Residue swaps in a 93-residue minibinder against an ABM domain-containing protein

The target was an ABM domain-containing protein, and the sequence used may be one domain of it.

Target sequence: MVFAKTPKKDYYACIFSSIRTSEYNEEYNKMADEMDELAKSQDGYLGIESTRNDHSRFGITVSYWESLNSIKNWKDNSNHKIAQKFGITNWYEHYEIRICQVKYSYSKETQK

Starting minibinder, the first parent sequence: SRKLRRILREFVREARNAKNPDDAVNIALKYFDKFMAERKKLKRNGASGKEMQEFREYFAEFIRAAIKALREHGVKLSPWLLHFMLFVARNIQ

Predicted complex (target, then binder):
Amino acid sequence: MVFAKTPKKDYYACIFSSIRTSEYNEEYNKMADEMDELAKSQDGYLGIESTRNDHSRFGITVSYWESLNSIKNWKDNSNHKIAQKFGITNWYEHYEIRICQVKYSYSKETQK
Amino acid sequence: SRKLRRILREFVREARNAKNPDDAVNIALKYFDKFMAERKKLKRNGASGKEMQEFREYFAEFIRAAIKALREHGVKLSPWLLHFMLFVARNIQ
């Protein structure tokens, strides 16, 4: 499923924007899939959406959470910390992380 | 080299004395950074293929020691993370 199913308001988004290196694409994709599965089991997880441009290697991953504490607990998860350290060192030229509160949301189906 | 061997020895000593699982993780990540700093220095200084091979050997030993230390201190490592750590150890340039 491409779109996360989130509440209409009062939740948080963690935005991870990055440029990947050109190396180890298969292993990166496998790690990203495994991290997505791990995130689903975390308390407060609401969903995830991601895309990456193959030519520029620029990508965005947005994860959605019930609270700032949920985001902190995910950041502090041992497997996630280790995976991020290895990934950041070997697979990203640059990254940005932004934490946002979702005040309002709507979709094509709810827009009337 | 003597520097890489010293870093590895210090890791094993510090990891043995980890106070809890989170401490063990932080120690492993700290020494990962130390190995990466040495790698950066070697590459900046035009290290030979032989010098880079020696780095990879010490780094692989560090990764195996880190996995052992993490498990001994109660850190659960998923099978995919184990695979990934070993993959990086085998393939780091």
């Amino acid at each position: 499923m491409v779109f996360a199913k989130t509440p209409k308001k009062d939740y948080y988004a963690c935005i991870f924007s990055s440029i990947r290196t050109s190396e180890y694409n298969e292993e990166y994709n496998k790690m990203a899939d495994e991290m997505d599965e791990l995130a689903k089991s975390q308390d407060g997880y609401l969903g995830i959406e991601s895309t990456r441009n193959d030519h520029s290697r620029f990508g965005i991953t947005v994860s959605y959470w019930e609270s700032l504490n949920s985001i902190k607990n995910w950041k502090d998860n041992s497997n996630h910390k280790i995976a991020q350290k290895f990934g950041i060192t070997n697979w990203y030229e640059h990254y940005e992380i932004r934490i946002c509160q979702v005040k309002y949301s709507y979709s094509k189906e709810t827009q009337k | 080299s003597r520097k890489l061997r010293r870093i590895l020895r210090e890791f094993v000593r510090e990891a043995r004395n980890a106070k809890n699982p989170d401490d063990a993780v932080n120690i492993a990540l700290k020494y990962f950074d130390k190995f990466m700093a040495e790698r950066k220095k070697l590459k900046r200084n035009g290290a030979s293929g032989k010098e880079m091979q020696e780095f990879r050997e010490y780094f692989a030993e560090f990764i195996r020691a880190a996995i052992k230390a993490l498990r001994e201190h109660g850190v659960k490592l998923s099978p995919w993370l184990l695979h990934f750590m070993l993959f990086v150890a085998r393939n780091i340039q």

The structures in this section, and every gain, loss or null result, are computational estimates rather than measurements.

1. The first step was the swap R13A, in helix 1 of the binder. It was predicted to be neutral, so the parent sequence stayed as it was. In the model, R13 had no lasting contact with the target, and neither did A13. Replacing a long, charged side chain with a small one therefore removed nothing from the interface, which probably explains why the estimate hardly moved.

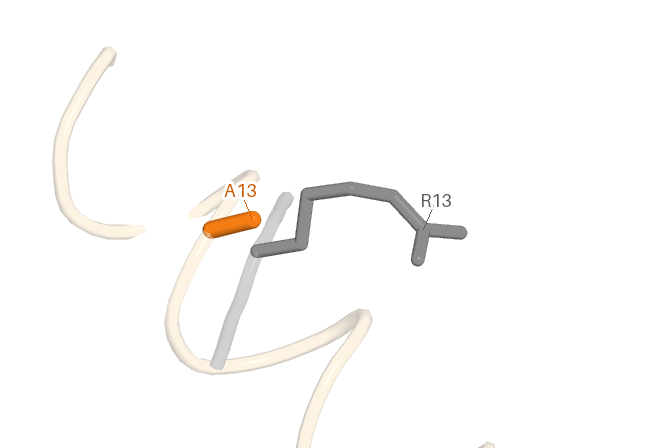
Close-up of the R13A swap, with the old side chain in gray and the new one in orange; target residues would be blue, but none lies close enough to be drawn. Here and below, any dashes link polar atoms that lie close in one sampled model; the discussion ignores those that don't recur across predictions.

2. The second step, F84H, fell in helix 4 of the binder. The variant was a poorer predicted binder, and F84 was retained. In the parent sequence, F84 lay against M31, F86 and W91 of the target, a largely apolar and aromatic group. The model gave no dependable placement for H84, so its new contacts cannot be read. Histidine is more polar than phenylalanine, and that may have suited these neighbors less well.

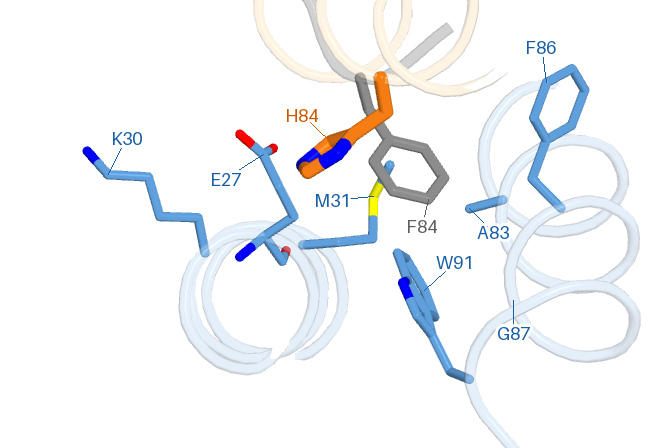
Close-up of the F84H swap, with target residues E27, K30, M31, A83, F86, G87 and W91.

3. Next came L29H, in helix 2 of the binder. This swap underperformed the parent sequence in silico and was not kept. L29 had rested on K81, I82 and K85 of the target. H29 still touched the two lysines but lost I82, the one purely hydrophobic partner of the three. A new contact between V88 of the binder and W91 of the target did not make up the difference. The likeliest reason is that a polar ring replaced a greasy side chain beside I82.

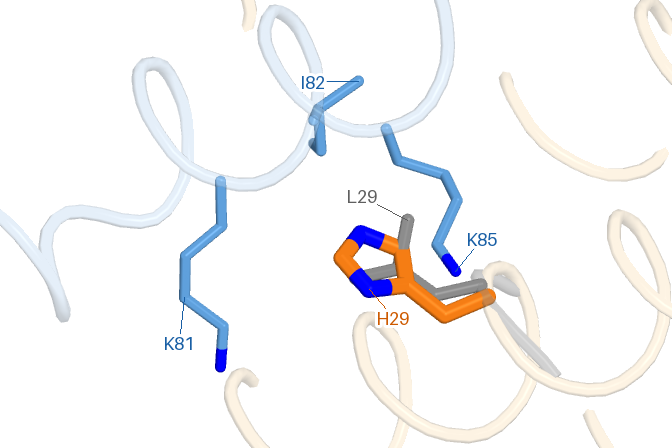
Close-up of the L29H swap, with target residues K81, I82 and K85.

4. W80N changed the first turn of helix 4 in the binder. It outperformed the parent sequence in silico, and N80 was carried forward. W80 had covered M31, E34, M35 and A83 of the target. N80 kept only E34, but it added a hydrogen bond to that residue. Nearby, S78 of the binder also formed a hydrogen bond to E34, and L81 gained contact with M31. A small polar side chain probably suited the acidic E34 better than a bulky indole did, even though it touched fewer residues.

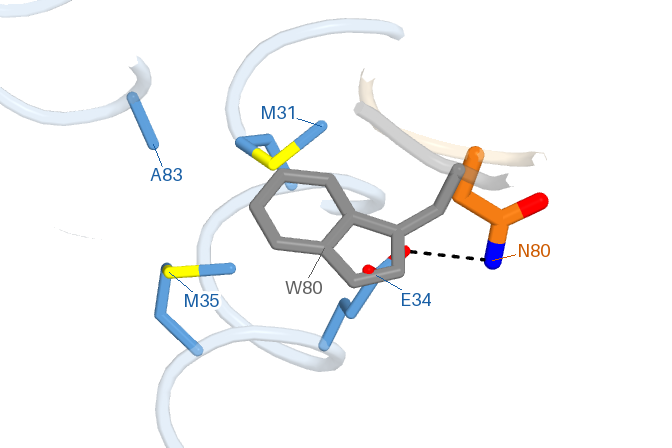
Close-up of the W80N swap, with target residues M31, E34, M35 and A83.

5. With N80 in place, the swap F87I was made further along helix 4. It was predicted to bind more weakly, so F87 stayed. Both side chains touched the same two target residues, Y24 and E27, so the loss cannot be read from the direct contacts. The surroundings did shift: N80 no longer rested on E34, and F84 exchanged M31 for Y24, while V25 and V88 of the binder gained contacts with I82 and N90. One possible reason is that isoleucine lacks the aromatic ring that F87 offered to Y24.

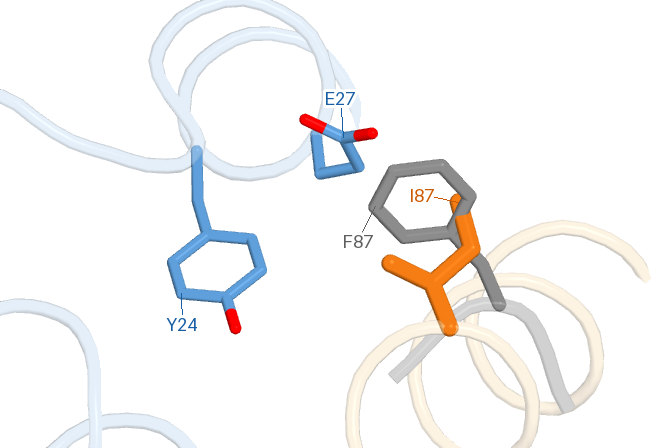
Close-up of the F87I swap, with target residues Y24 and E27.

6. L81Y placed a tyrosine in helix 4, one residue after N80. The predicted loss was large, and the swap was dropped. L81 had sat among M31, N79, I82 and A83 of the target. The model did not settle on a reliable position for Y81, so its replacement contacts are unknown. Tyrosine is larger than leucine and carries a hydroxyl group, and either property could have made it a bad fit for this mostly apolar group.

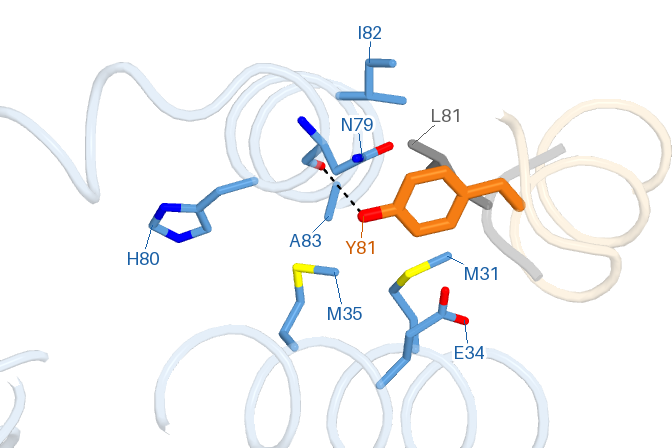
Close-up of the L81Y swap in the sequence carrying N80, with target residues M31, E34, M35, N79, H80, I82 and A83.

7. The same position was then changed to serine, L81S. This variant was a far poorer predicted binder, and L81 remained. S81 made only marginal contact with M31, E34 and N79 of the target and lost I82 and A83 altogether. The disturbance reached other binder residues, since L29 lost I82 and M36 lost T89, although F84 gained G87. Serine is both smaller and more polar than leucine, so it probably could not replace the hydrophobic contact.

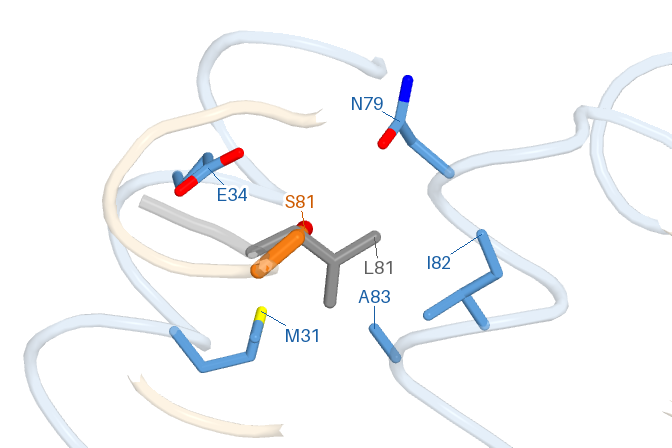
Close-up of the L81S swap, with target residues M31, E34, N79, I82 and A83.

8. I63V was a conservative swap in helix 3 of the binder. It was predicted to bind more tightly than the parent sequence, and V63 joined N80 in the design. I63 had touched F86 of the target, and V63 did the same with one carbon fewer. The only other recorded change was a new contact between F84 of the binder and G87 of the target. These contacts do not clearly account for the gain. Slightly looser packing around F86 may have helped, but that is a tentative reading.

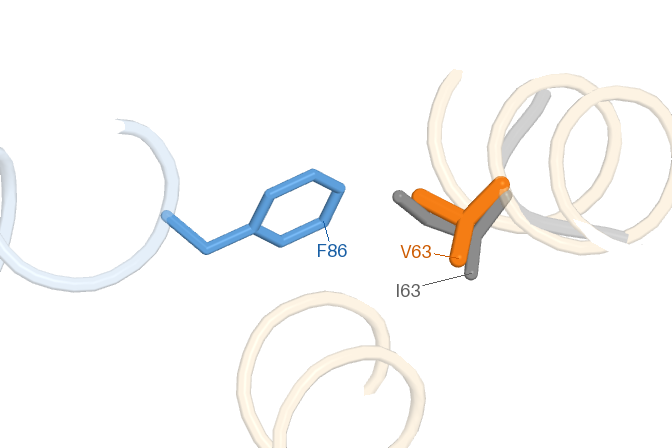
Close-up of the I63V swap, with target residue F86.

9. L81Y was tried again, now in the sequence carrying both N80 and V63. It once more underperformed by a wide margin in silico, and L81 was kept. This time the tyrosine could be placed. Y81 touched M31, M35, N79 and A83 of the target, and its side chain formed a hydrogen bond to the backbone of N79. However, it lost I82, the backbone hydrogen bond from S78 to N79 disappeared, and N80 no longer rested on E34. The larger side chain may have disturbed its neighbors by more than its added hydrogen bond was worth.

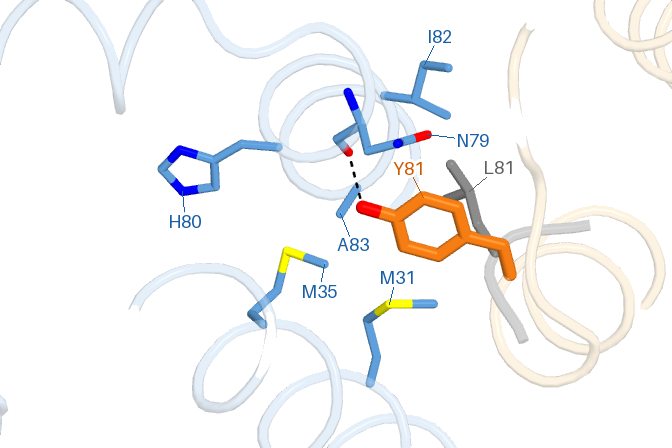
Close-up of the L81Y swap in the sequence carrying N80 and V63, with target residues M31, M35, N79, H80, I82 and A83.

10. L81A cut the same side chain back to a single methyl group. The result was another large predicted loss, and the parent sequence was unchanged. All four side-chain contacts, with M31, N79, I82 and A83 of the target, were gone. What remained was a hydrogen bond from the backbone of A81 to E34. V63, in helix 3, also lost its contact with F86. Alanine is apolar like leucine, so the shortfall here was probably one of size.

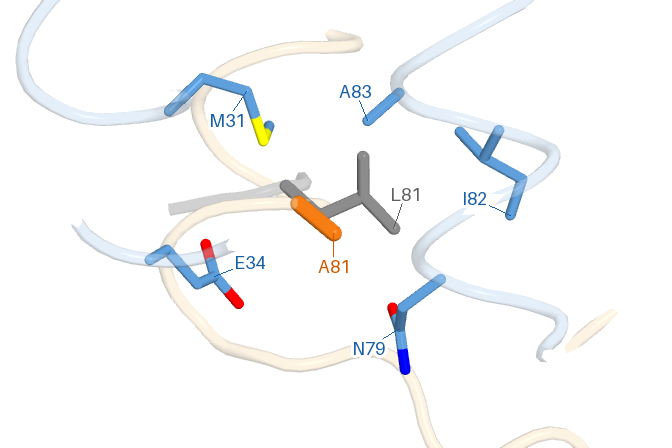
Close-up of the L81A swap, with target residues M31, E34, N79, I82 and A83.

11. L29G returned to helix 2 and removed the side chain at position 29 entirely. The variant was a poorer predicted binder, and L29 stayed. G29 made only a faint contact with K85 of the target, having lost K81 and I82. Three residues of helix 4 gained contacts: F87 and N91 with Y24, and V88 with W91. Those additions evidently did not compensate in the estimate. The simplest inference is that glycine had no side chain with which to cover I82 or the lysines beside it.

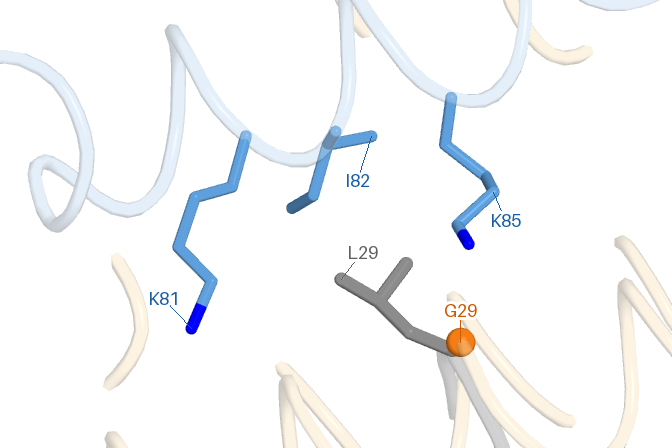
Close-up of the L29G swap, with target residues K81, I82 and K85.

12. N80W restored the original tryptophan, now in the presence of V63. It underperformed the parent sequence in silico, and N80 was retained. W80 touched K30 and E34 of the target but made no hydrogen bond to E34. The hydrogen bond from S78 to E34 was lost as well, as was the contact between L81 and M31. F87 and N91 both gained Y24. As in the fourth step, a polar side chain appeared to suit E34 better than a large aromatic one.

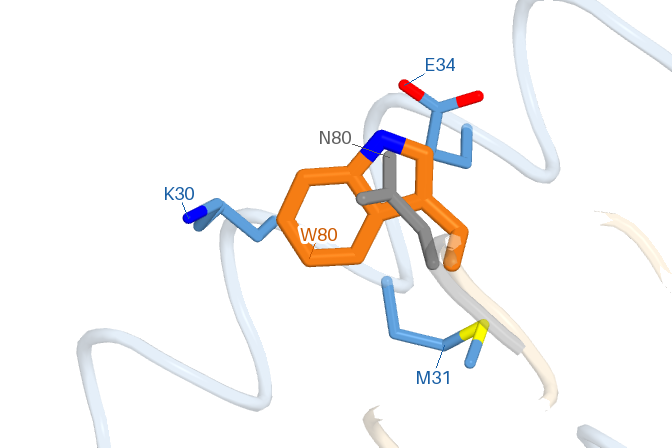
Close-up of the N80W swap, with target residues K30, M31 and E34.

13. F32H lay in helix 2 of the binder. It was predicted to bind more weakly and was not adopted. The contact list alone would not have suggested this, because H32 kept K85 and F86 of the target and added T89, while F87 and N91 of the binder both gained contacts with Y24. The cause may lie in the character of the side chain rather than the number of contacts: histidine is more polar than phenylalanine, and so perhaps a weaker partner for F86.

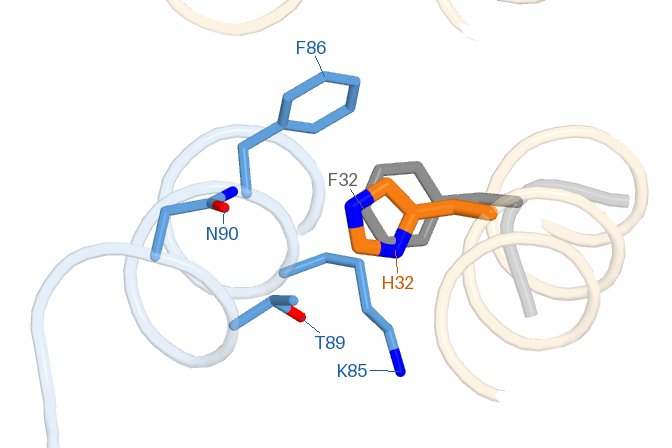
Close-up of the F32H swap, with target residues K85, F86, T89 and N90.

14. M85F exchanged one hydrophobic side chain for another in helix 4. The predicted loss was large, and M85 was kept. M85 had rested on I82 and F86 of the target. The model offered no firm placement for F85, so the contacts cannot explain the result directly. Since both residues are hydrophobic, the difference may lie in shape: a rigid ring could be harder to accommodate there than methionine's flexible chain.

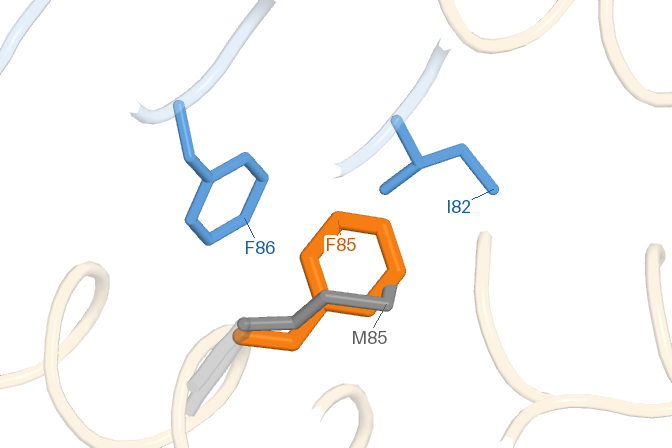
Close-up of the M85F swap, with target residues I82 and F86.

15. V88G removed a side chain near the end of helix 4. This was a far poorer predicted binder, and V88 stayed. V88 had touched F86 of the target, whereas G88 had no lasting contact with it. The backbone hydrogen bond from S78 to N79 was also lost, while F87 and N91 gained Y24. Losing the apolar side chain beside F86 probably contributed. Glycine also tends to loosen helices, which may have added to the effect.

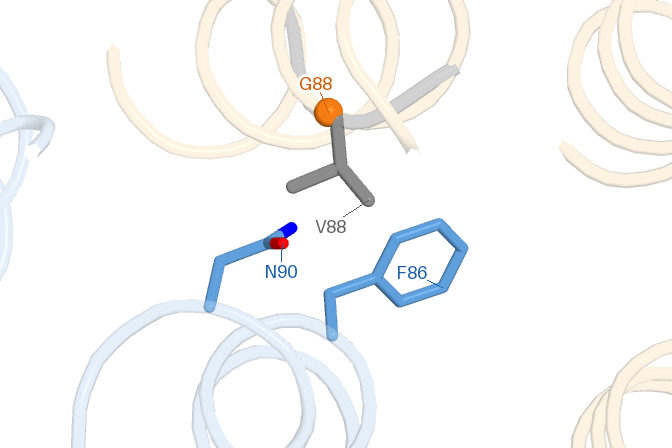
Close-up of the V88G swap, with target residues F86 and N90.

16. L81D put an acidic residue at position 81. It underperformed the parent sequence heavily in silico and was rejected. The model gave no trustworthy position for D81, so only the lost contacts of L81, with M31, N79, I82 and A83 of the target, can be discussed. A negative charge is poorly suited to such apolar neighbors, and E34, also negative, lay close by.

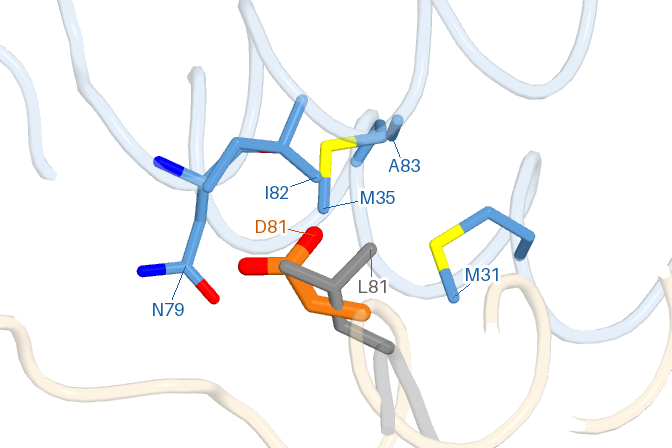
Close-up of the L81D swap, with the variant laid onto the earlier design's pose, and target residues M31, M35, N79, I82 and A83.

17. S78K changed the loop just before helix 4. It was a far better predicted binder than the parent sequence, and K78 was carried forward. S78 had formed a hydrogen bond to E34 and a backbone hydrogen bond to N79 of the target. K78 kept the backbone bond and lay against E34, M35 and N79. Around it, the side chain of N80 now bonded to the backbone of K30, and the backbones of N80 and L81 both bonded to E34. A positive side chain beside the negative E34 is the likeliest reason for the gain.

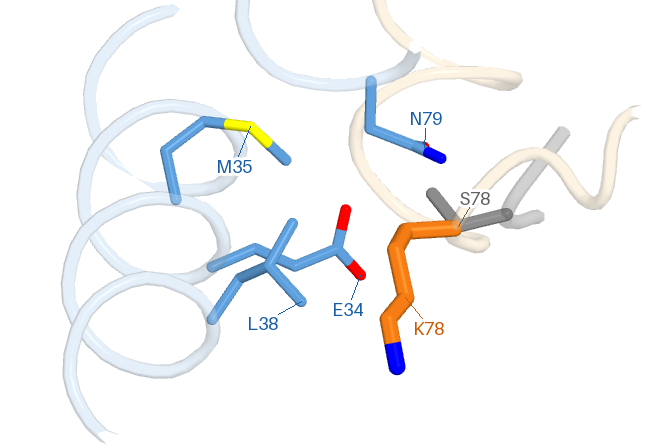
Close-up of the S78K swap, with target residues E34, M35, L38 and N79.

The best design overall carried W80N + I63V + S78K and was predicted to bind far more tightly than the starting minibinder.

Final minibinder: SRKLRRILREFVREARNAKNPDDAVNIALKYFDKFMAERKKLKRNGASGKEMQEFREYFAEFVRAAIKALREHGVKLKPNLLHFMLFVARNIQ

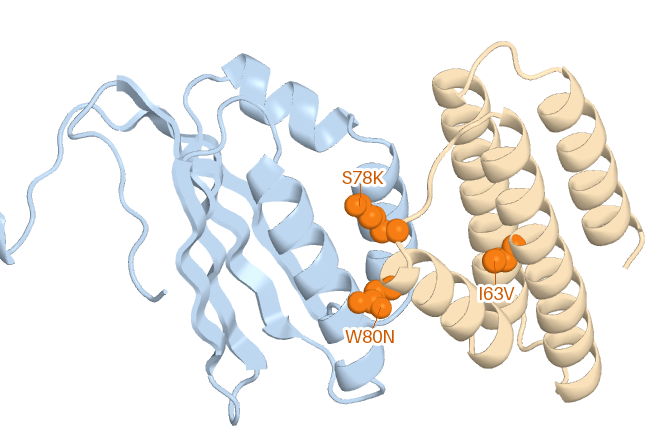
The whole final complex, with the target in pale blue, the binder in pale orange and the side chains that differ from the start shown as orange spheres.

What this target wants from a binder, as far as the predictions go, is a hydrophobic face with a polar, positively charged edge. Helix 4 carried most of that face. Position 81 was the most thoroughly tested, and the predictions favored leucine over tyrosine, serine, alanine and aspartate, which argues for a medium-sized apolar side chain near M31, I82 and A83 of the target. M85 and V88 were also favored around F86, though each was compared with only one alternative. Phenylalanine was preferred at 84 and 87, against histidine and isoleucine respectively.

In helix 2, the predictions favored L29 over histidine and glycine, and F32 over histidine. D33 formed a salt bridge with K85 of the target, and N26 a hydrogen bond to K81. Neither was varied, so their importance remains untested.

Near E34 of the target, the favored chemistry changed. Asparagine was preferred to tryptophan at position 80, with either residue at 63, and lysine was strongly preferred to serine at 78. The lysine was tested only with N80 and V63 already present, so its benefit may depend on them. Valine at 63 was a predicted gain without a clear structural cause.

The predictions advise against polar, charged or undersized residues at 81, against losing the side chain at 29 or 88, and against a bulky aromatic at 80. Position 13, away from the interface, appeared free to change, at least to alanine.